# Mutating a minibinder against ORF029

The target was the protein ORF029, in a sequence that may represent a single domain. Its binding site comprised a long helix rich in leucine and a neighbouring region of strands and loops.

Target sequence: MIIEKVVYNIDNGQPFLVSLNEEGESIYPDFEYTETPIPEGIYQPIYFDVENNKWIGSTREEYESSLEETHQSGVDKDKIISDLTIQLAAQQDDITNLKELTASLSLALAQIQGGISNEV

The starting design was a 76-residue minibinder with three helices.

Starting sequence: SMREIMEKMKELIKVVHEVIKMGIHDPEMSPYREMLIEFIEKFLKALKEGDDTQAYIYVILAYQLAMMIKEELEKQ

Predicted complex (target, then binder):
């Protein structure tokens, strides 16, 4: 198996590992792509500007603003409070799950690097 | 989205455990093992920094590479 390079979908940044098949032919994705890496510090939505040869994306502030939802109804304060409480609980569950997954992946990484013994 | 990242993390963790059992530490796998380490490290760094775009890129790359390693080890 020979990995030649990474290419990125020009419409959304989806990466693809380009490799050689058993016949020595390079396997490329079906989508339009660029070899230009996506820079740090830009946020979705992203796309590649072929004419200027650069990635275009949102700032962190713009991206975080797009994640917020605004309640349009001011008539039922009890419903608004209930919906916010449910939303907060879901966000807390996501944070907890992410922390657990991060710990699991960090342990798996250590096992790749040299093996972590369970013998303490 | 963060949930898409978390779903790919679950898939990655599963495949990483599989390739560890199948022989990712074999000497002939060293270049691929080192590349997988690099992708996972870059993913974790991006995640810690809140760079969701880079986190998405590297978790997908790590998963794709882990699957390619698994296929290579299955031929043995």
């Amino acid at each position: 198996m020979i990995i030649e390079k990474v290419v990125y979908n020009i419409d959304n940044g989806q990466p693809f590992l380009v490799s050689l098949n058993e016949e020595g032919e390079s396997i490329y994705p079906d989508f339009e792509y660029t070899e230009t890496p996506i820079p740090e510090g830009i946020y979705q939505p992203i796309y590649f500007d072929v004419e200027n040869n650069k990635w275009i994306g949102s700032t962190r502030e713009e991206y975080e603003s797009s994640l917020e939802e605004t309640h349009q109804s001011g008539v039922d304060k009890d419903k608004i409070i209930s919906d916010l409480t449910i939303q907060l609980a879901a966000q807390q569950d996501d944070i907890t799950n992410l922390k657990e997954l991060t710990a699991s992946l960090s342990l798996a990484l250590a096992q790749i690097q040299g093996g972590i013994s369970n013998e303490v | 989205s963060m949930r898409e990242i978390m779903e790919k993390m679950k898939e990655l963790i599963k495949v990483v455990h599989e390739v560890i059992k199948m022989g990712i530490h074999d000497p002939e796998m060293s270049p691929y093992r080192e590349m997988l380490i690099e992708f996972i490290e870059k993913f974790l760094k991006a995640l810690k920094e809140g760079d969701d775009t880079q986190a998405y890129i590297y978790v997908i790359l790590a998963y794709q590479l882990a699957m390619m390693i698994k296929e290579e080890l299955e031929k043995q």

Binder helix 1 and part of helix 2 lay along the target helix from D94 to Q113. Helix 3 crossed the target strands around P15 and L17, and the turn preceding it met the target loop from I38 to Y43.

All structures and effects on binding were computed, not measured. Each variant was made from the current lead and compared with it, and its mutations were carried forward only if predicted binding improved.

## D52P

The predicted outcome of D52P was a gain in binding. At the start of helix 3, aspartate had hydrogen-bonded to target Y63, whereas proline rested against target Y43 and Y63. Proline suits both aromatic faces and the first turn of a helix, and either property may have helped. This variant became the current lead.

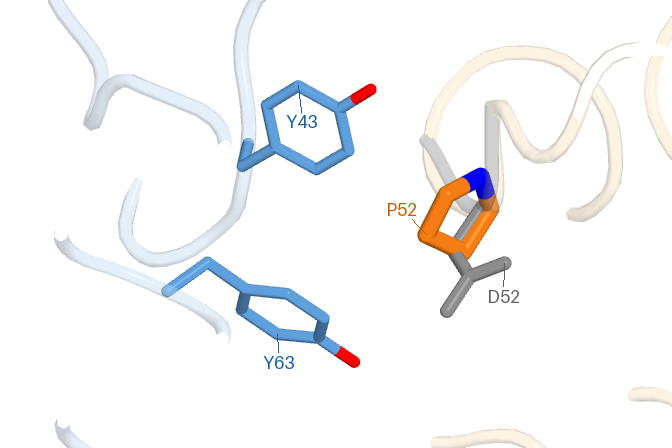
D52P beside target Y43 and Y63, with the old side chain gray, the new one orange and target residues blue. In every panel, a dashed line is a polar contact in that particular model; only those that persist from model to model count as bonds in the text.

## K21P, L36M, I37F and T53G

This variant showed greatly reduced predicted binding. In helix 2, F37 extended to target I116, but M36 only grazed target I112. In helix 3, glycine gave up the hydrogen bond from T53 to the backbone of target I42. Binder position 21 had no lasting contact before or after. Looser packing near target I112 and the lost bond were both plausible causes.

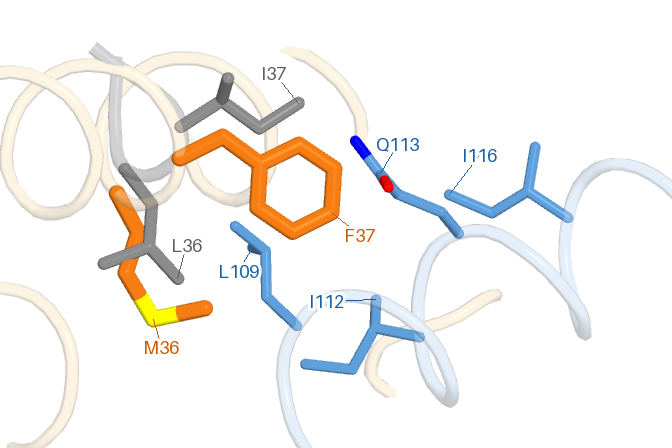
I37F and L36M with target L109, I112, Q113 and I116.

## Q54N and M68K

Introduced into helix 3, Q54N and M68K gave a lower predicted affinity. Q54 had hydrogen-bonded to the backbone of target I38 and P39, which the shorter asparagine apparently could not reach. K68 gained a hydrogen bond to target S19 but lost methionine's packing against target I3. Either mutation could have been responsible.

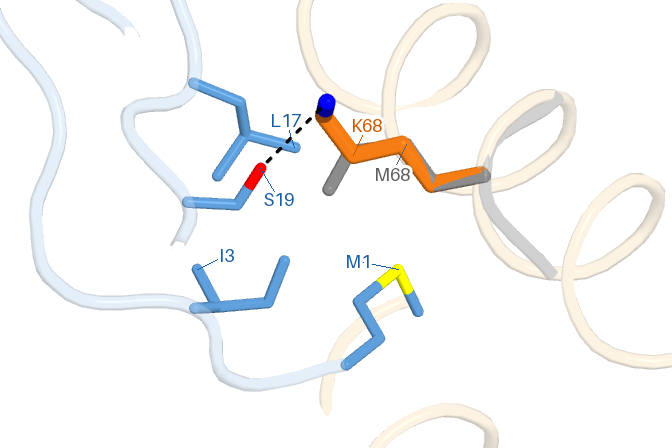
M68K with target M1, I3, L17 and S19.

## M6K

The outcome of M6K was no real change in predicted binding. This helix 1 methionine had touched target D94, N97, L98 and L101. Lysine stayed against L101 and formed a salt bridge with D94, which probably offset the lost packing.

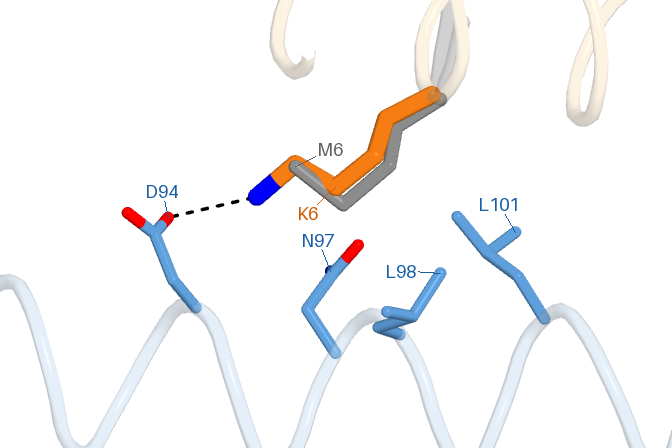
M6K with target D94, N97, L98 and L101.

## Q54E and I69V

The Q54E and I69V variant showed reduced binding in the model. Position 69, in helix 3, only brushed target M1 with either side chain, making Q54E the likelier cause. Charged glutamate has glutamine's length but cannot donate hydrogen bonds to backbone carbonyls. The bonds to target I38 and P39 disappeared, as did that from binder D51 to target G41.

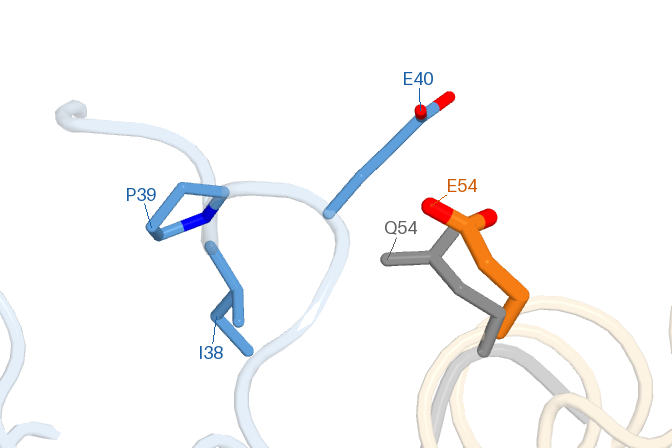
Q54E with target I38, P39 and E40.

## M2Q and D51N

Together, M2Q and D51N compromised the predicted affinity. Position 2, at the start of helix 1, stayed marginal to the interface. In the binder loop, the hydrogen bond from position 51 moved from the backbone of target G41 to that of E40, and binder Q54 lost its bond to target P39. This suggested a network sensitive to small rearrangements.

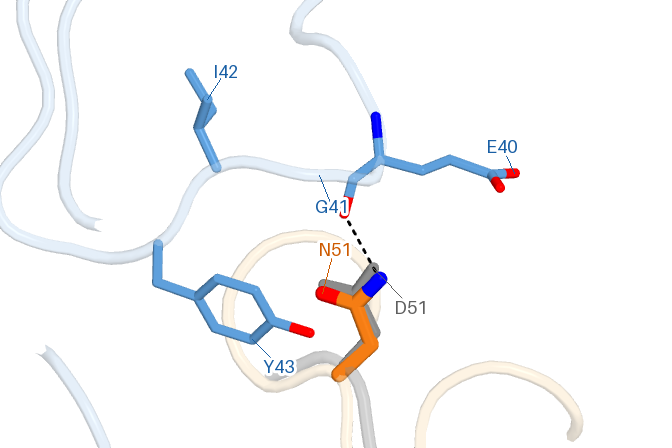
D51N with target E40, G41, I42 and Y43.

## Q64Y

The computed outcome of Q64Y was essentially no change in binding. Glutamine in helix 3 had hydrogen-bonded to the backbone of target P15 and L17. Tyrosine bonded to target Q14 instead, apparently an even exchange.

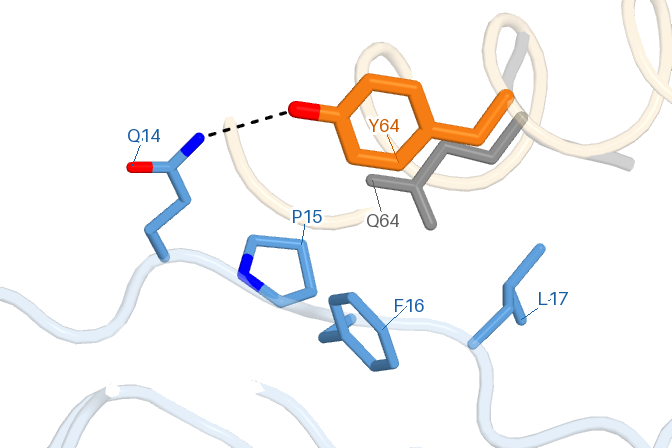
Q64Y with target Q14, P15, F16 and L17.

## L12K, L36Y, E41L and L65Y

This variant showed far weaker predicted binding, and the binder shifted on the target. Binder positions 12, 36 and 41 lost their respective contacts with target L105, I112 and Q113, while Y65 in helix 3 kept target I3 and added L17. Placing a charge at the formerly hydrophobic position 12 may have been costly, but its effect was not isolated.

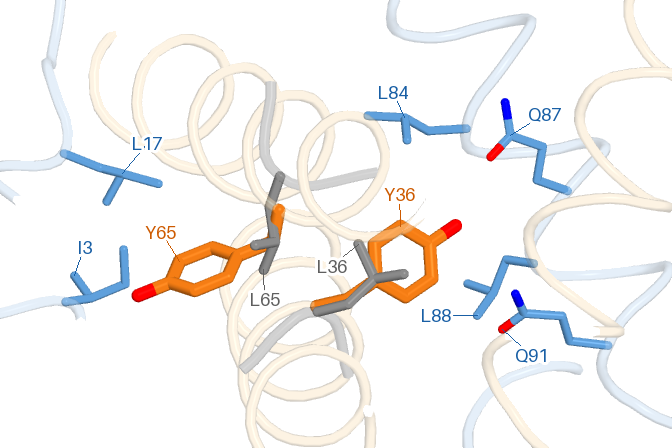
L65Y and L36Y, with the old binder laid onto the new pose, and target I3, L17, L84, Q87, L88 and Q91.

## K21R, M35K, P52F and Q64W

Introduced together, these mutations lowered the expected affinity. Binder position 21 remained away from the target, K35 largely lost methionine's contact with target I3, and F52 did not reproduce proline's fit against target Y43 and Y63. W64 exchanged backbone hydrogen bonds for packing against target F16 and L17. The losses presumably outweighed that new surface.

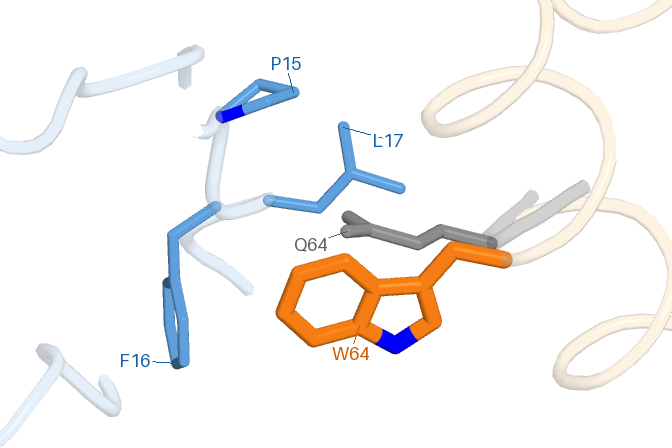
Q64W with target P15, F16 and L17.

## M6L, M9F, H25S and I40L

The outcome of this combination was little change in predicted binding. In helix 1, L6 retained only target L101, while the larger F9 extended to target L105. S25 lost the loop histidine's bonds to the backbone of target Q111 and I112, and L40 kept isoleucine's contacts with target L105 and L109. Gains and losses may have balanced.

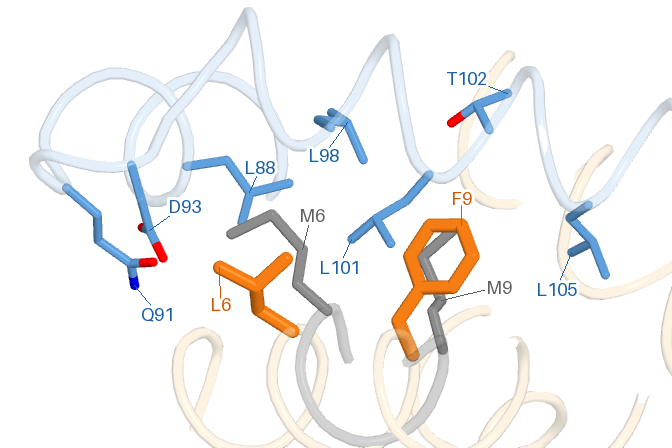
M6L and M9F with target residues including L98, L101, T102 and L105.

## H17Q, K21P, Y32L and P52E

This variant showed about the same predicted binding. Neither Q17 nor P21 in helix 1 held a target contact. L32 still touched target M1 but lacked tyrosine's hydrogen bond to its backbone. E52 left target Y43 but hydrogen-bonded to target Y63, perhaps in compensation. Proline at binder position 21 was thus tolerated in this setting.

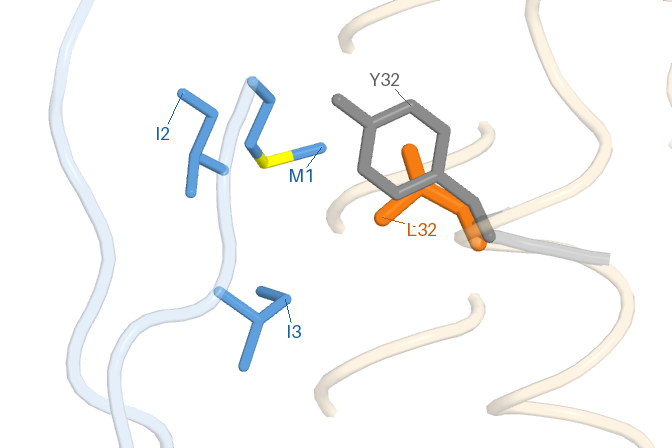
Y32L with target M1, I2 and I3.

## I37T and K75R

Introduced into the binder, I37T and K75R conserved the predicted affinity. The smaller T37 lost target I112 but kept L109 and Q113, which seemed sufficient. At the end of helix 3, arginine preserved lysine's charge and its salt bridge to target E22.

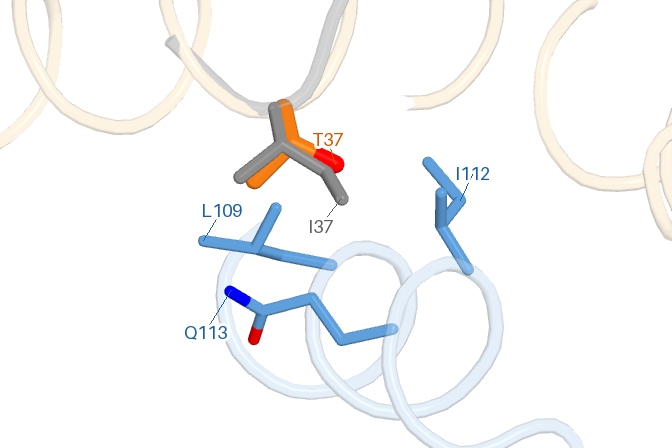
I37T with target L109, I112 and Q113.

## L47Q and I60H

The predicted outcome of L47Q and I60H was a loss of binding. Position 47 in helix 2 still skimmed target L98 and T102, and position 60 in helix 3 still lay against target P15. The contacts did not explain the loss, although both mutations put polar groups near nonpolar surface.

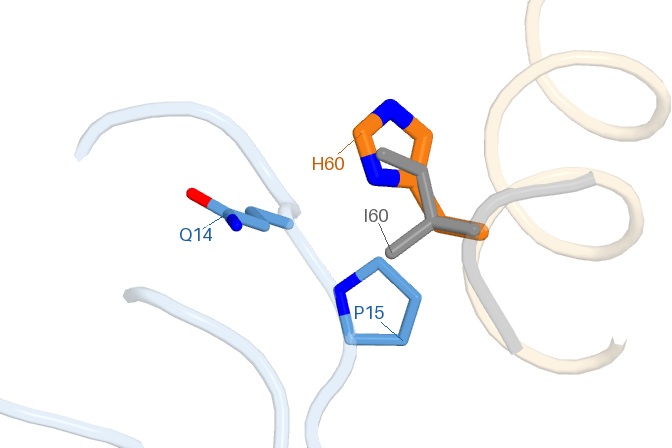
I60H with target Q14 and P15.

## I37V

The I37V variant showed unchanged binding in the model. Valine, also branched and hydrophobic, kept the contacts with target L109, I112 and Q113, so isoleucine's extra carbon appeared dispensable.

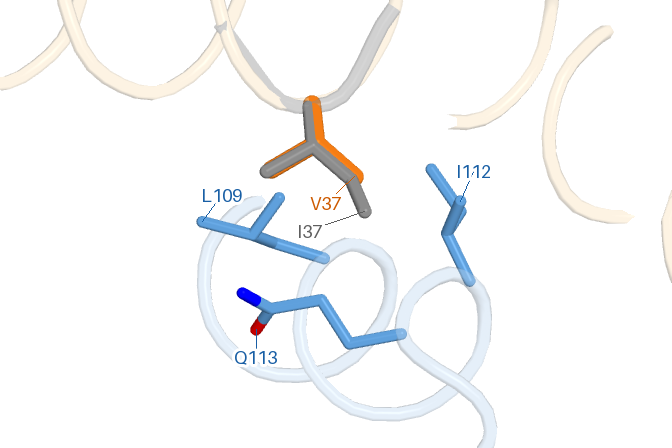
I37V with target L109, I112 and Q113.

## Y32L and E41Q

Introduced into helix 2, Y32L and E41Q improved the predicted affinity. L32 lost the hydrogen bond to target M1 and made only glancing contact with target M1 and I3. Position 41 traded a hydrogen bond to target Q113 for packing against target L109. A neutral amide may suit that hydrophobic neighbour better than a charge, but neither mutation was tested alone. This variant became the current lead.

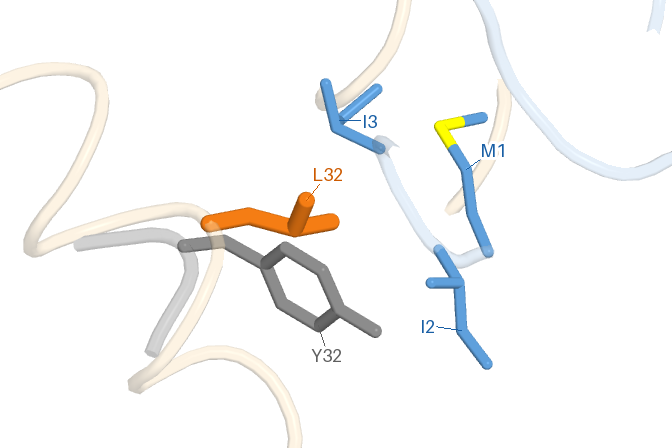
Y32L beside target M1, I2 and I3.

## I24L, F43H, Y56R and I57T

The outcome of these mutations was a gain in predicted binding. In helix 3, R56 hydrogen-bonded to the backbone of target N12, where tyrosine had made no stable contact, and loop residue L24 settled against target I112. These additions may have outweighed the retreat of H43 from target L105 and of T57 from target I38. All four mutations passed into the current lead.

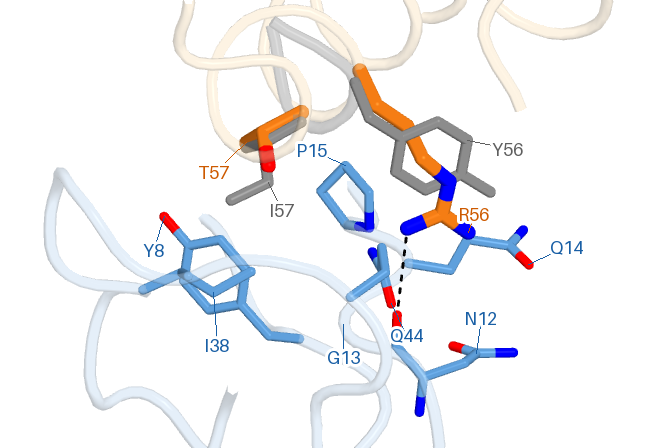
I57T and Y56R with target residues including N12, P15 and I38.

## H17K, E49Q, I60W and L61Y

This variant showed sharply reduced predicted binding. K17 lost histidine's hydrogen bond to target Q111, although Q49 removed a negative charge near target E40. In helix 3, W60 lost target P15, and Y61 kept it but exchanged target V6 and L17 for Y8. The aromatic rings may have been too bulky for this strand surface.

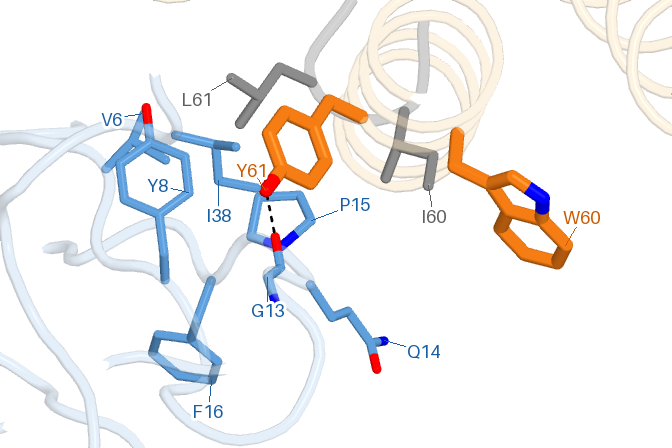
L61Y and I60W with target residues including V6, Y8 and P15.

## L65Y

On its own, L65Y severely compromised the predicted affinity. Tyrosine touched target I3 and L17 as leucine had, but binder M35, F39 and E72 lost their respective contacts with target I3, L17 and M1. The larger ring probably wedged its neighbours away from the target.

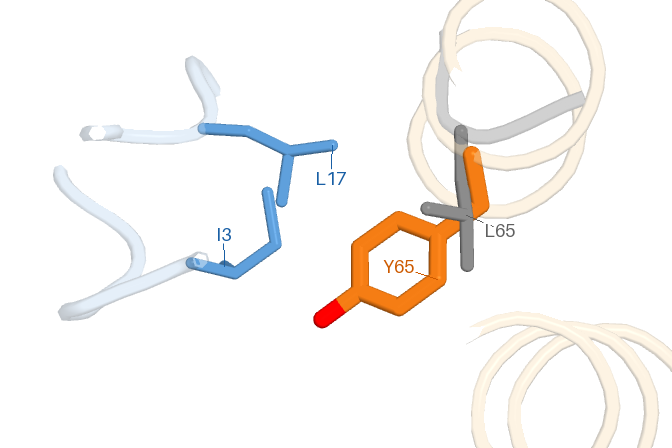
L65Y with target I3 and L17.

## L12N

The computed outcome of L12N was a loss of binding. Leucine in helix 1 had rested against target L105, whereas asparagine found no lasting partner. The binder shifted, as it had in the variant containing L12K, suggesting that a hydrophobic residue here helped to seat the helix.

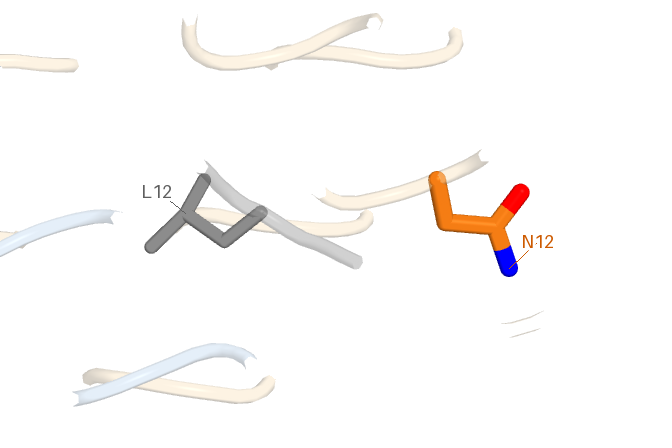
L12N, with the old binder laid onto the new pose and no target residue near enough to be drawn.

## The final design

The best design combined D52P, Y32L, E41Q, I24L, F43H, Y56R and I57T. Its predicted binding was far better than that of the starting design, and its interface was modelled with confidence.

Final sequence: SMREIMEKMKELIKVVHEVIKMGLHDPEMSPLREMLIEFIQKHLKALKEGDPTQARTYVILAYQLAMMIKEELEKQ

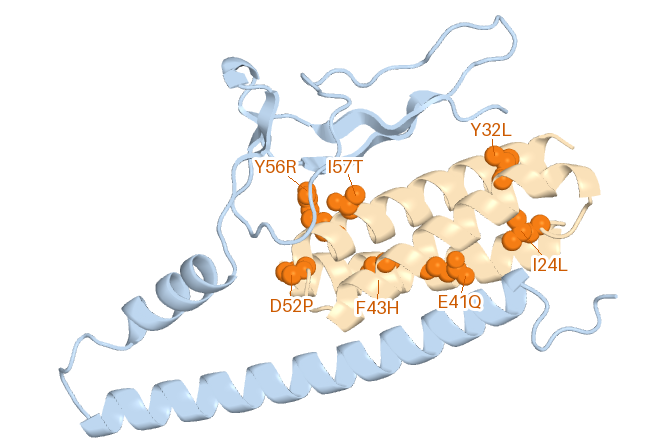
The final complex, with the target pale blue, the binder pale orange and side chains that differ from the start as orange spheres.

## What ORF029 wants from a binder

Along the target helix, the predictions favored hydrophobic side chains facing L98, L101, L105, L109 and I112. Binder position 12 did best as leucine, and variants with a polar or charged residue there were displaced. Positions 6 and 37 were more forgiving, and glutamine at 41 was favored together with leucine at 32.

At the target loop from I38 to Y43, the predictions favored keeping the hydrogen bonds from binder D51, T53 and Q54 to the target backbone, with position 54 apparently needing both length and a donor group. Proline at binder position 52, against target tyrosine, was the only gain traced to a single mutation.

Over target I3, P15 and L17, the predictions favored the aliphatic binder residues I60, L61 and L65, and nearby R56 was favored as part of a group of mutations. They argued against aromatic replacements at 60, 61 and 65, most clearly tyrosine at 65, which kept its own contacts while its neighbours lost theirs.